The target was a DUF218 domain-containing protein from Paracoccaceae.

Target sequence: MTPYVIVLGAAVWPGGVASPTLARRASHAAALALQTGGTVITTGGLGKHPPTEAAVAAAICAGLGVPGDRILTEVLSTTTYENLANAKRLMPAGATAVIVTDYYHLPRARLTAWALGINATGSFPRGGLRQTPLHRHLRQVLREALALPVYAVRLALGRHPKD

Starting nanobody, numbered sequentially along the chain: EVQLVESGGGLVQPGGSLRLSCAASGFKIEFAFMSWVRQAPGKGLEWIGRIFYQYPPKYNPSLQSLVTISRDNSKNTLYLQMNSLRAEDTATYYCARRLGYKGEFDYWGQGTTVTVSS

All structures and effects on binding described here were computed, not measured.

## Trial 1: F31I and Y101F

With F31I and Y101F, computed binding went down. In the starting design, the first incumbent, F31 of CDR1 lay against target W13, V17, P20 and A23, and Y101 of CDR3 against target A58, A59 and A62. The edits removed a ring at one site and a hydroxyl at the other. The variant could not be placed reliably, so its contacts were unknown.

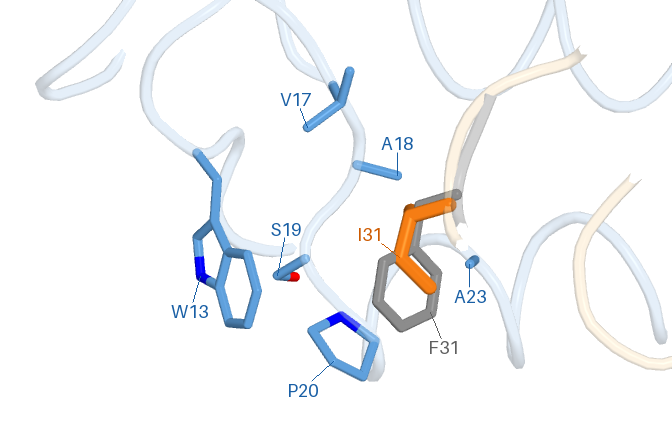
F31I near target W13, V17, P20 and A23, with the old side chain gray, the new one orange and target residues blue. Throughout, dashed lines are the polar contacts of just the one model drawn; the text follows the consensus of the predictions, so the two can differ.

## Trial 2: F27M and F52I

The edits F27M and F52I were expected to hurt. Binder F27 had rested on target V17, and F52 of CDR2 on the target's helical I60 and L64. No dependable binding mode emerged. Both replacements were hydrophobic, suggesting that shape or size mattered at one site at least.

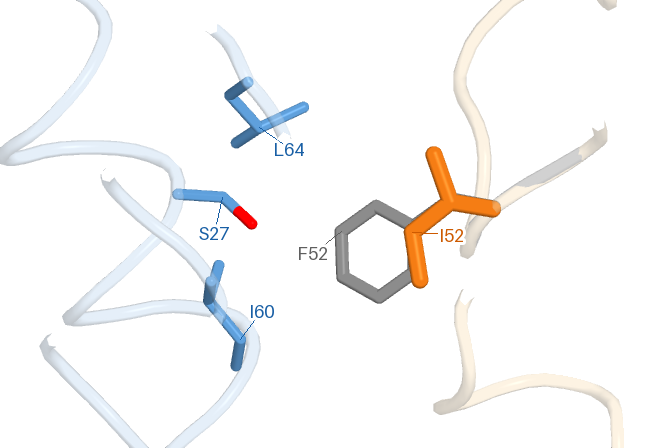
F52I, overlaid on the incumbent's pose, beside target S27, I60 and L64.

## Trial 3: Y53W and Y101W

Introducing Y53W and Y101W lowered computed binding. Binder Y53, in CDR2, had met target A23, while Y101 covered the target's alanines around A59. Tryptophan may have been too bulky against one of these surfaces, but the new arrangement was too uncertain to tell.

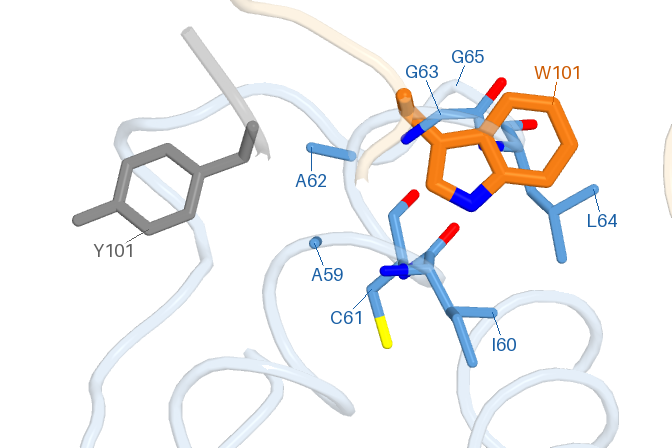
Y101W, superimposed on the incumbent's pose, along target residues A59 to G65.

## Trial 4: F52Y and Y53K

Computed binding fell with F52Y and Y53K. These CDR2 edits added a hydroxyl to the ring facing target I60 and L64 and a charge beside target A23. Polar groups may have suited those nonpolar partners poorly, although no trustworthy model showed where they went.

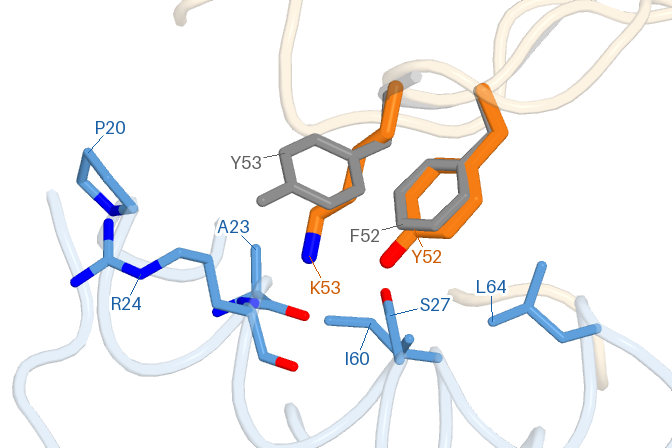
F52Y and Y53K, overlaid on the incumbent's pose, near target A23, R24, I60 and L64.

## Trial 5: F31R and Y55H

Together, F31R and Y55H were expected to hurt. Arginine brought a charge to the position facing the largely nonpolar patch around target V17 and P20, and histidine replaced a tyrosine lying on target S27 and L64. Lost hydrophobic contact was a plausible cause, but the variant's placement was unresolved.

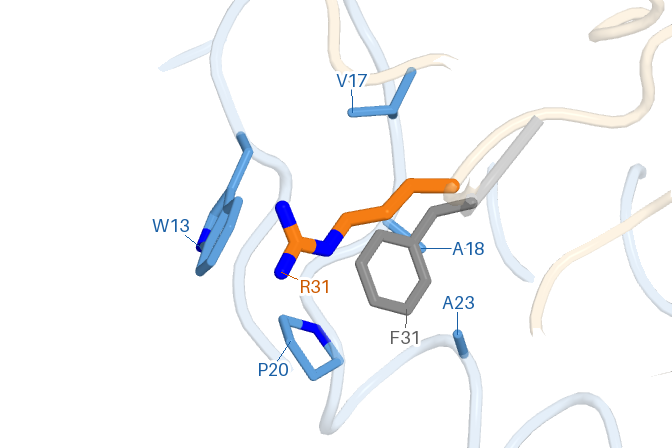
F31R among target W13, V17, A18, P20 and A23.

## Trial 6: Y55A and G100P

With Y55A and G100P, computed binding went up sharply, and the variant became the incumbent. Whereas binder Y55 had leaned on target S27 and L64, alanine only grazed L64. In CDR3, G100 had scarcely reached target A59, but proline sat against A59 and I60.

The binder also shifted. Its F31 gained target R24 and its Y101 gained target G16 and P51, while its F27, K28 and Y53 left target V17, W13 and A23, respectively. Proline may have stiffened the loop while adding nonpolar surface, and alanine may have made room for the move, but their contributions could not be separated.

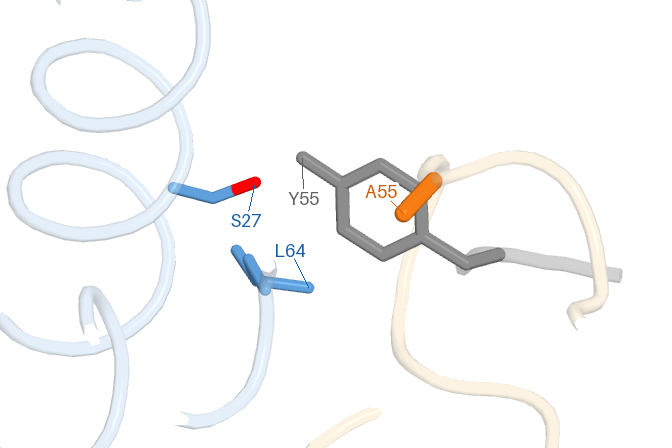
Y55A beside target S27 and L64.

## Trial 7: F33R and R50Y

F33R with R50Y drove computed binding steeply down. In the new incumbent, F33 of CDR1 covered target I60, G63 and L64, and R50 of CDR2 formed a hydrogen bond to the backbone of target G63. The variant found no reliable position, perhaps because it put a charge on a hydrophobic patch while removing the neighboring arginine.

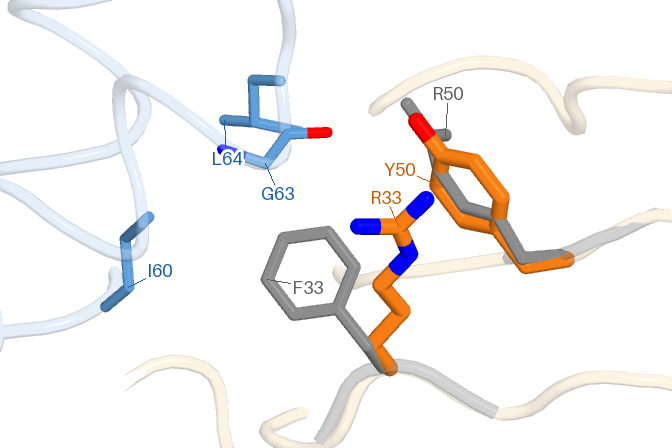
F33R and R50Y, laid over the incumbent's pose, with target I60, G63 and L64.

## Trial 8: Y53W and Y101R

The pair Y53W and Y101R was expected to hurt badly. Binder Y53 had lain against target R24 and S27 and hydrogen-bonded to R24. Binder Y101 had contacted target G16 and P51 and bonded to the G15 backbone. The replacements may not have reproduced this mix of packing and polar contact, though their geometry remained uncertain.

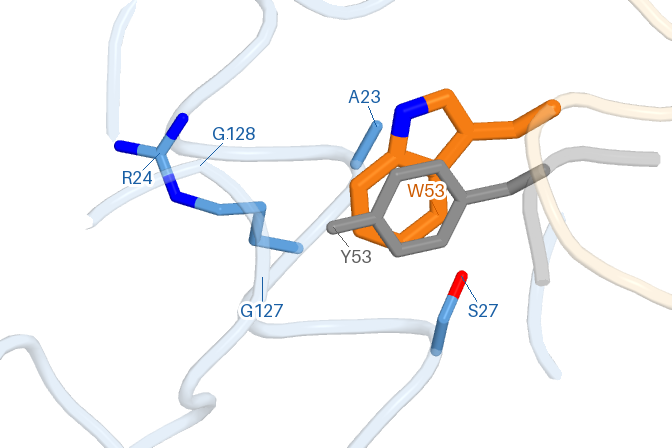
Y53W near target A23, R24, S27, G127 and G128.

## Trial 9: K28T and P100V

Computed binding was essentially unchanged by K28T and P100V, and the incumbent stayed. Neither residue at binder position 28 held a steady target contact. Valine at 100 kept target A59 but lost I60, suggesting that another compact nonpolar residue could stand in for proline.

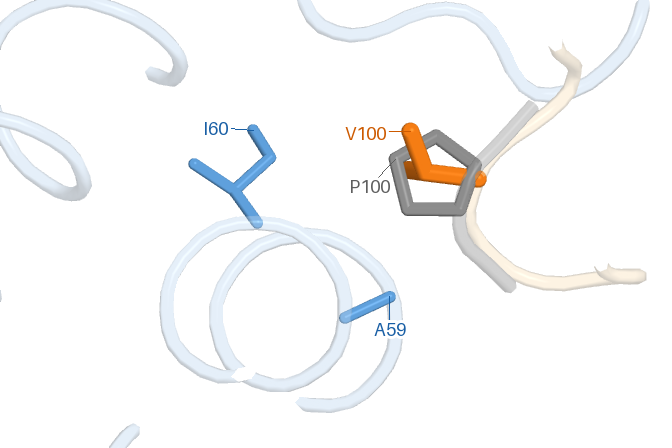
P100V beside target A59 and I60.

## Trial 10: F31M and R97M

Under F31M and R97M, computed binding went down. Binder F31 had pressed on target P20, A23 and R24, whereas methionine only skimmed V17 to P20 and A23. In CDR3, R97M removed a faint contact with target V17. Gains elsewhere, including a hydrogen bond from binder Y53 to the target's P20 backbone, came with lost CDR3 packing on target A59 and G16. A flexible chain may have replaced the flat ring poorly.

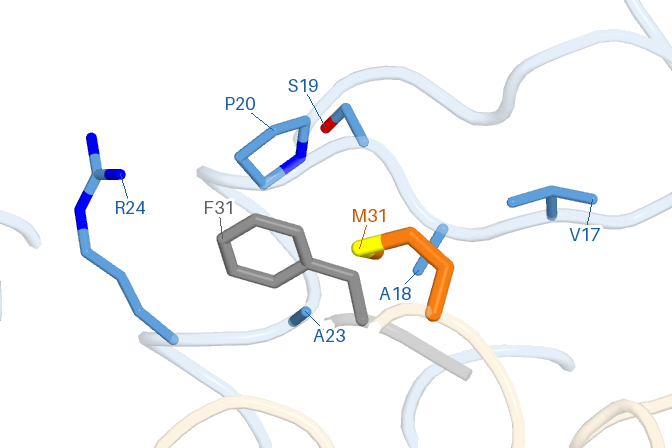
F31M with target V17 to P20, A23 and R24.

## Trial 11: K28D and Q54E

K28D and Q54E were expected to help, and both were carried forward. Binder position 28, in CDR1, still made no stable contact, and E54, in CDR2, merely brushed target G127, where glutamine had had no steady partner. These contacts did not explain the gain. The added negative charge might have complemented target R24 from a distance, but no salt bridge appeared.

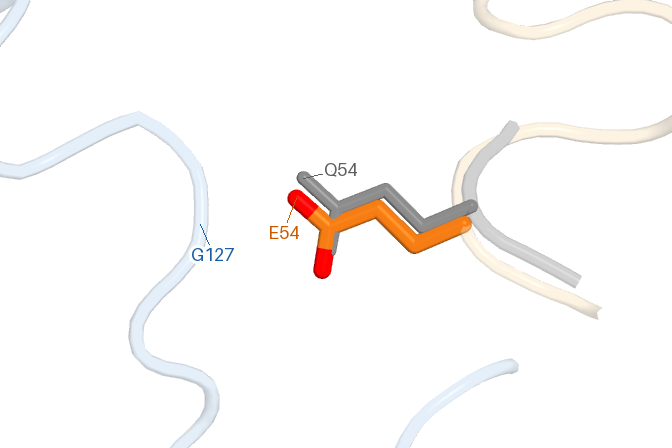
Q54E near target G127.

## Trial 12: F31Y and Y53F

The exchange of F31Y and Y53F reduced computed binding. Binder Y31 retained target P20 and A23 but lost R24. Binder F53 lay on target A23 and R24, without the tyrosine's S27 contact or its hydrogen bond to R24. Each edit thus removed an interaction with target R24, a possible reason for the decline.

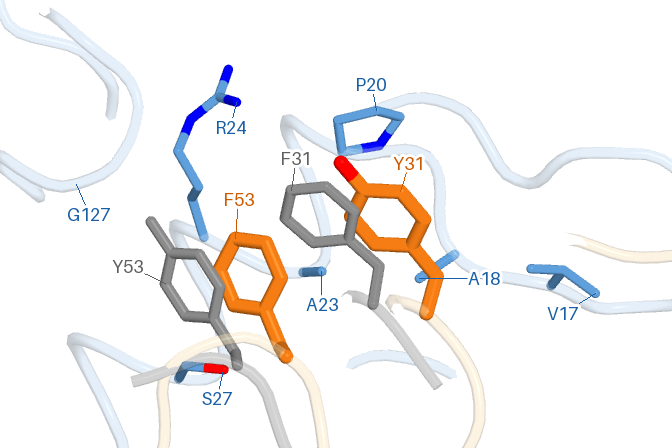
Y53F and F31Y around target P20, A23, R24 and S27.

## Trial 13: R98F and Y101V

Computed binding rose greatly with R98F and Y101V, and this CDR3 variant became the incumbent. Binder Y101 had by then rested on target P51 and A55. Valine kept both and added G16, V56 and A59, so a short, branched side chain apparently nestled better between the target's loops and helix. Binder position 98 had no steady target contact before or after, although its edit could have contributed through loop shape or charge.

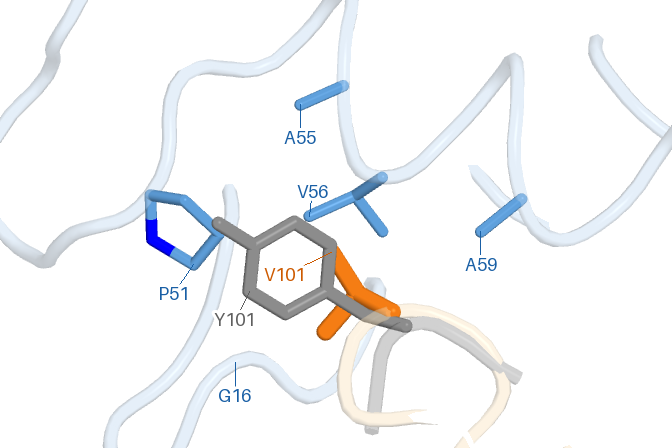
Y101V among target G16, P51, A55, V56 and A59.

## Trial 14: F31N and Y53V

F31N combined with Y53V was expected to hurt severely. Binder N31 held target P20 but gave up A23 and R24, while V53 still met target R24 and S27 without the hydrogen bond. Binder F52 gained target S27, and V101 lost target A55. Removing both rings probably left the helix around target R24 poorly covered.

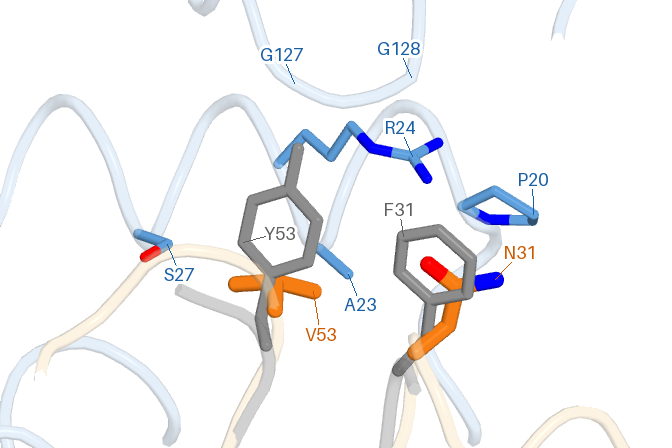
Y53V and F31N facing target P20, A23, R24 and S27.

## Trial 15: Y53S and P100I

A drop in computed binding followed Y53S and P100I. Serine lost the tyrosine's hold on target R24 and only just reached S27. Isoleucine added target I60 to A59, and binder A55 settled on target L64, but binder L99 lost target V17, and V101 lost target P51 and A55. The larger residue at 100 may have displaced its CDR3 neighbors.

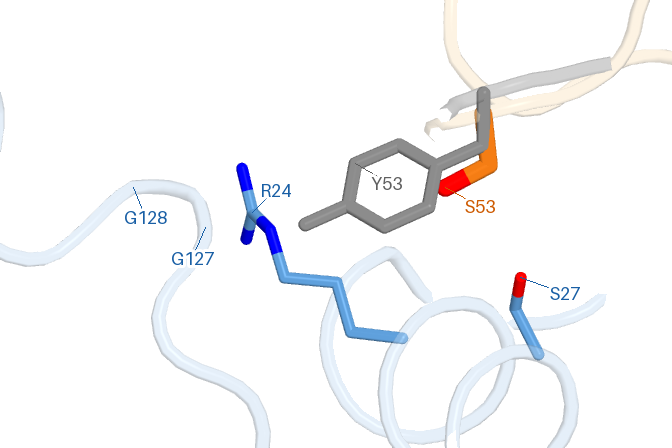
Y53S near target R24, S27, G127 and G128.

## Trial 16: F31W and R50F

With F31W and R50F, computed binding fell a long way. Tryptophan contacted target P20 and R24 but not A23. Phenylalanine at 50, whose side chain cannot donate a hydrogen bond, lost the link to the target's G63 backbone and only brushed G63 and L64. Binder Y53 also lost its bond to target R24, so missing polar anchors may have contributed.

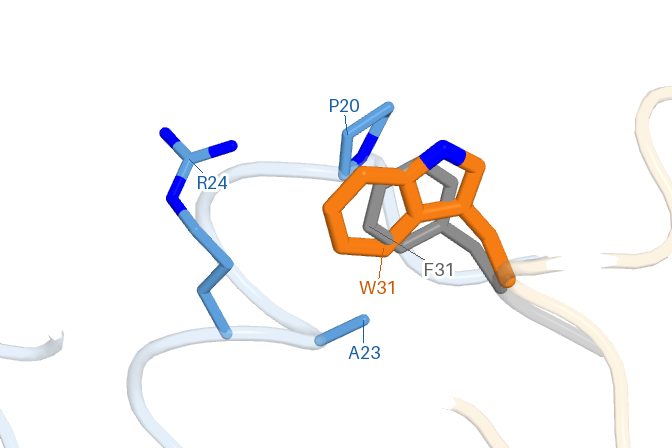
F31W against target P20, A23 and R24.

## Trial 17: F31M and Y53E

The edits F31M and Y53E were expected to hurt. Methionine kept target P20 and R24 but lost A23, and binder V101 lost target A55. Glutamate lay along target R24 and S27, hydrogen-bonding to S27 instead of R24. An opposite charge beside the arginine was apparently not enough to offset the loss of both rings.

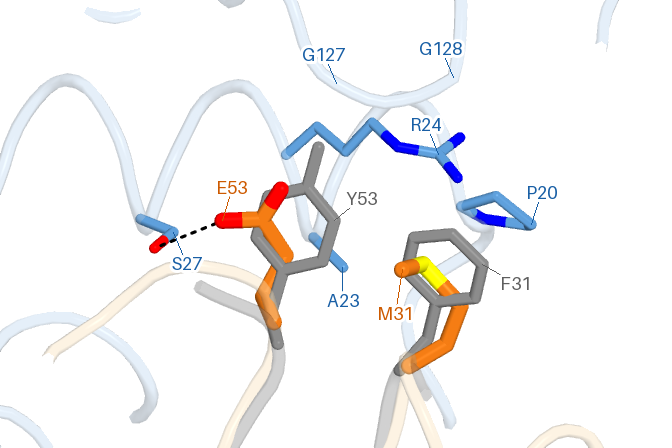
Y53E and F31M beside target P20, A23, R24 and S27.

## The resulting design

The best design was that of trial 13, carrying K28D, Q54E, Y55A, R98F, G100P and Y101V. Its computed binding was far above that of the start, and its interface was modelled with confidence.

Final sequence: EVQLVESGGGLVQPGGSLRLSCAASGFDIEFAFMSWVRQAPGKGLEWIGRIFYEAPPKYNPSLQSLVTISRDNSKNTLYLQMNSLRAEDTATYYCARFLPVKGEFDYWGQGTTVTVSS

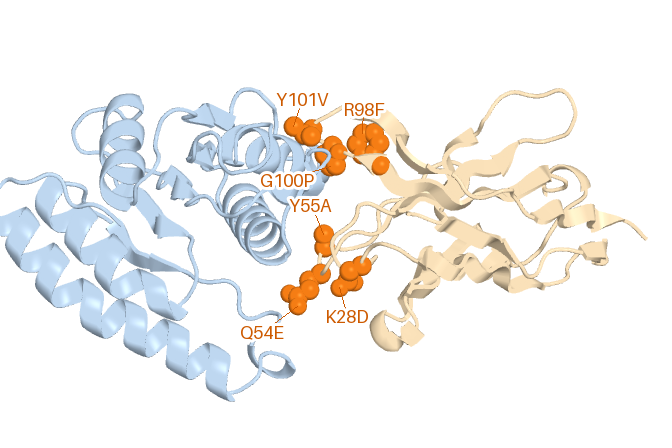
The final complex, with the target pale blue, the binder pale orange and side chains that differ from the start as orange spheres.

The predictions favored aromatic side chains against the target's helices: binder F31 on P20, A23 and R24, binder F33 and F52 on I60 and L64, and binder Y53 on R24 and S27. Hydrogen bonds from Y53 to target R24 and from R50 to the target's G63 backbone accompanied this packing. In CDR3 they favored aliphatic residues, with L99 on target V17, a compact proline or possibly valine at 100 on target A59, and V101 among target G16, P51, A55, V56 and A59. At the binder's periphery, a small residue at 55 and acidic residues at 28 and 54 accompanied better computed binding.

The predictions disfavored variants that made binder F31 smaller, larger or more polar, replaced Y53 or F52, put a charge at 33, or exchanged R50 for an aromatic residue. Because every edit was tried with a partner, these preferences were inferences from pairs, best supported at positions 31 and 53, where every variant with a replacement was expected to hurt.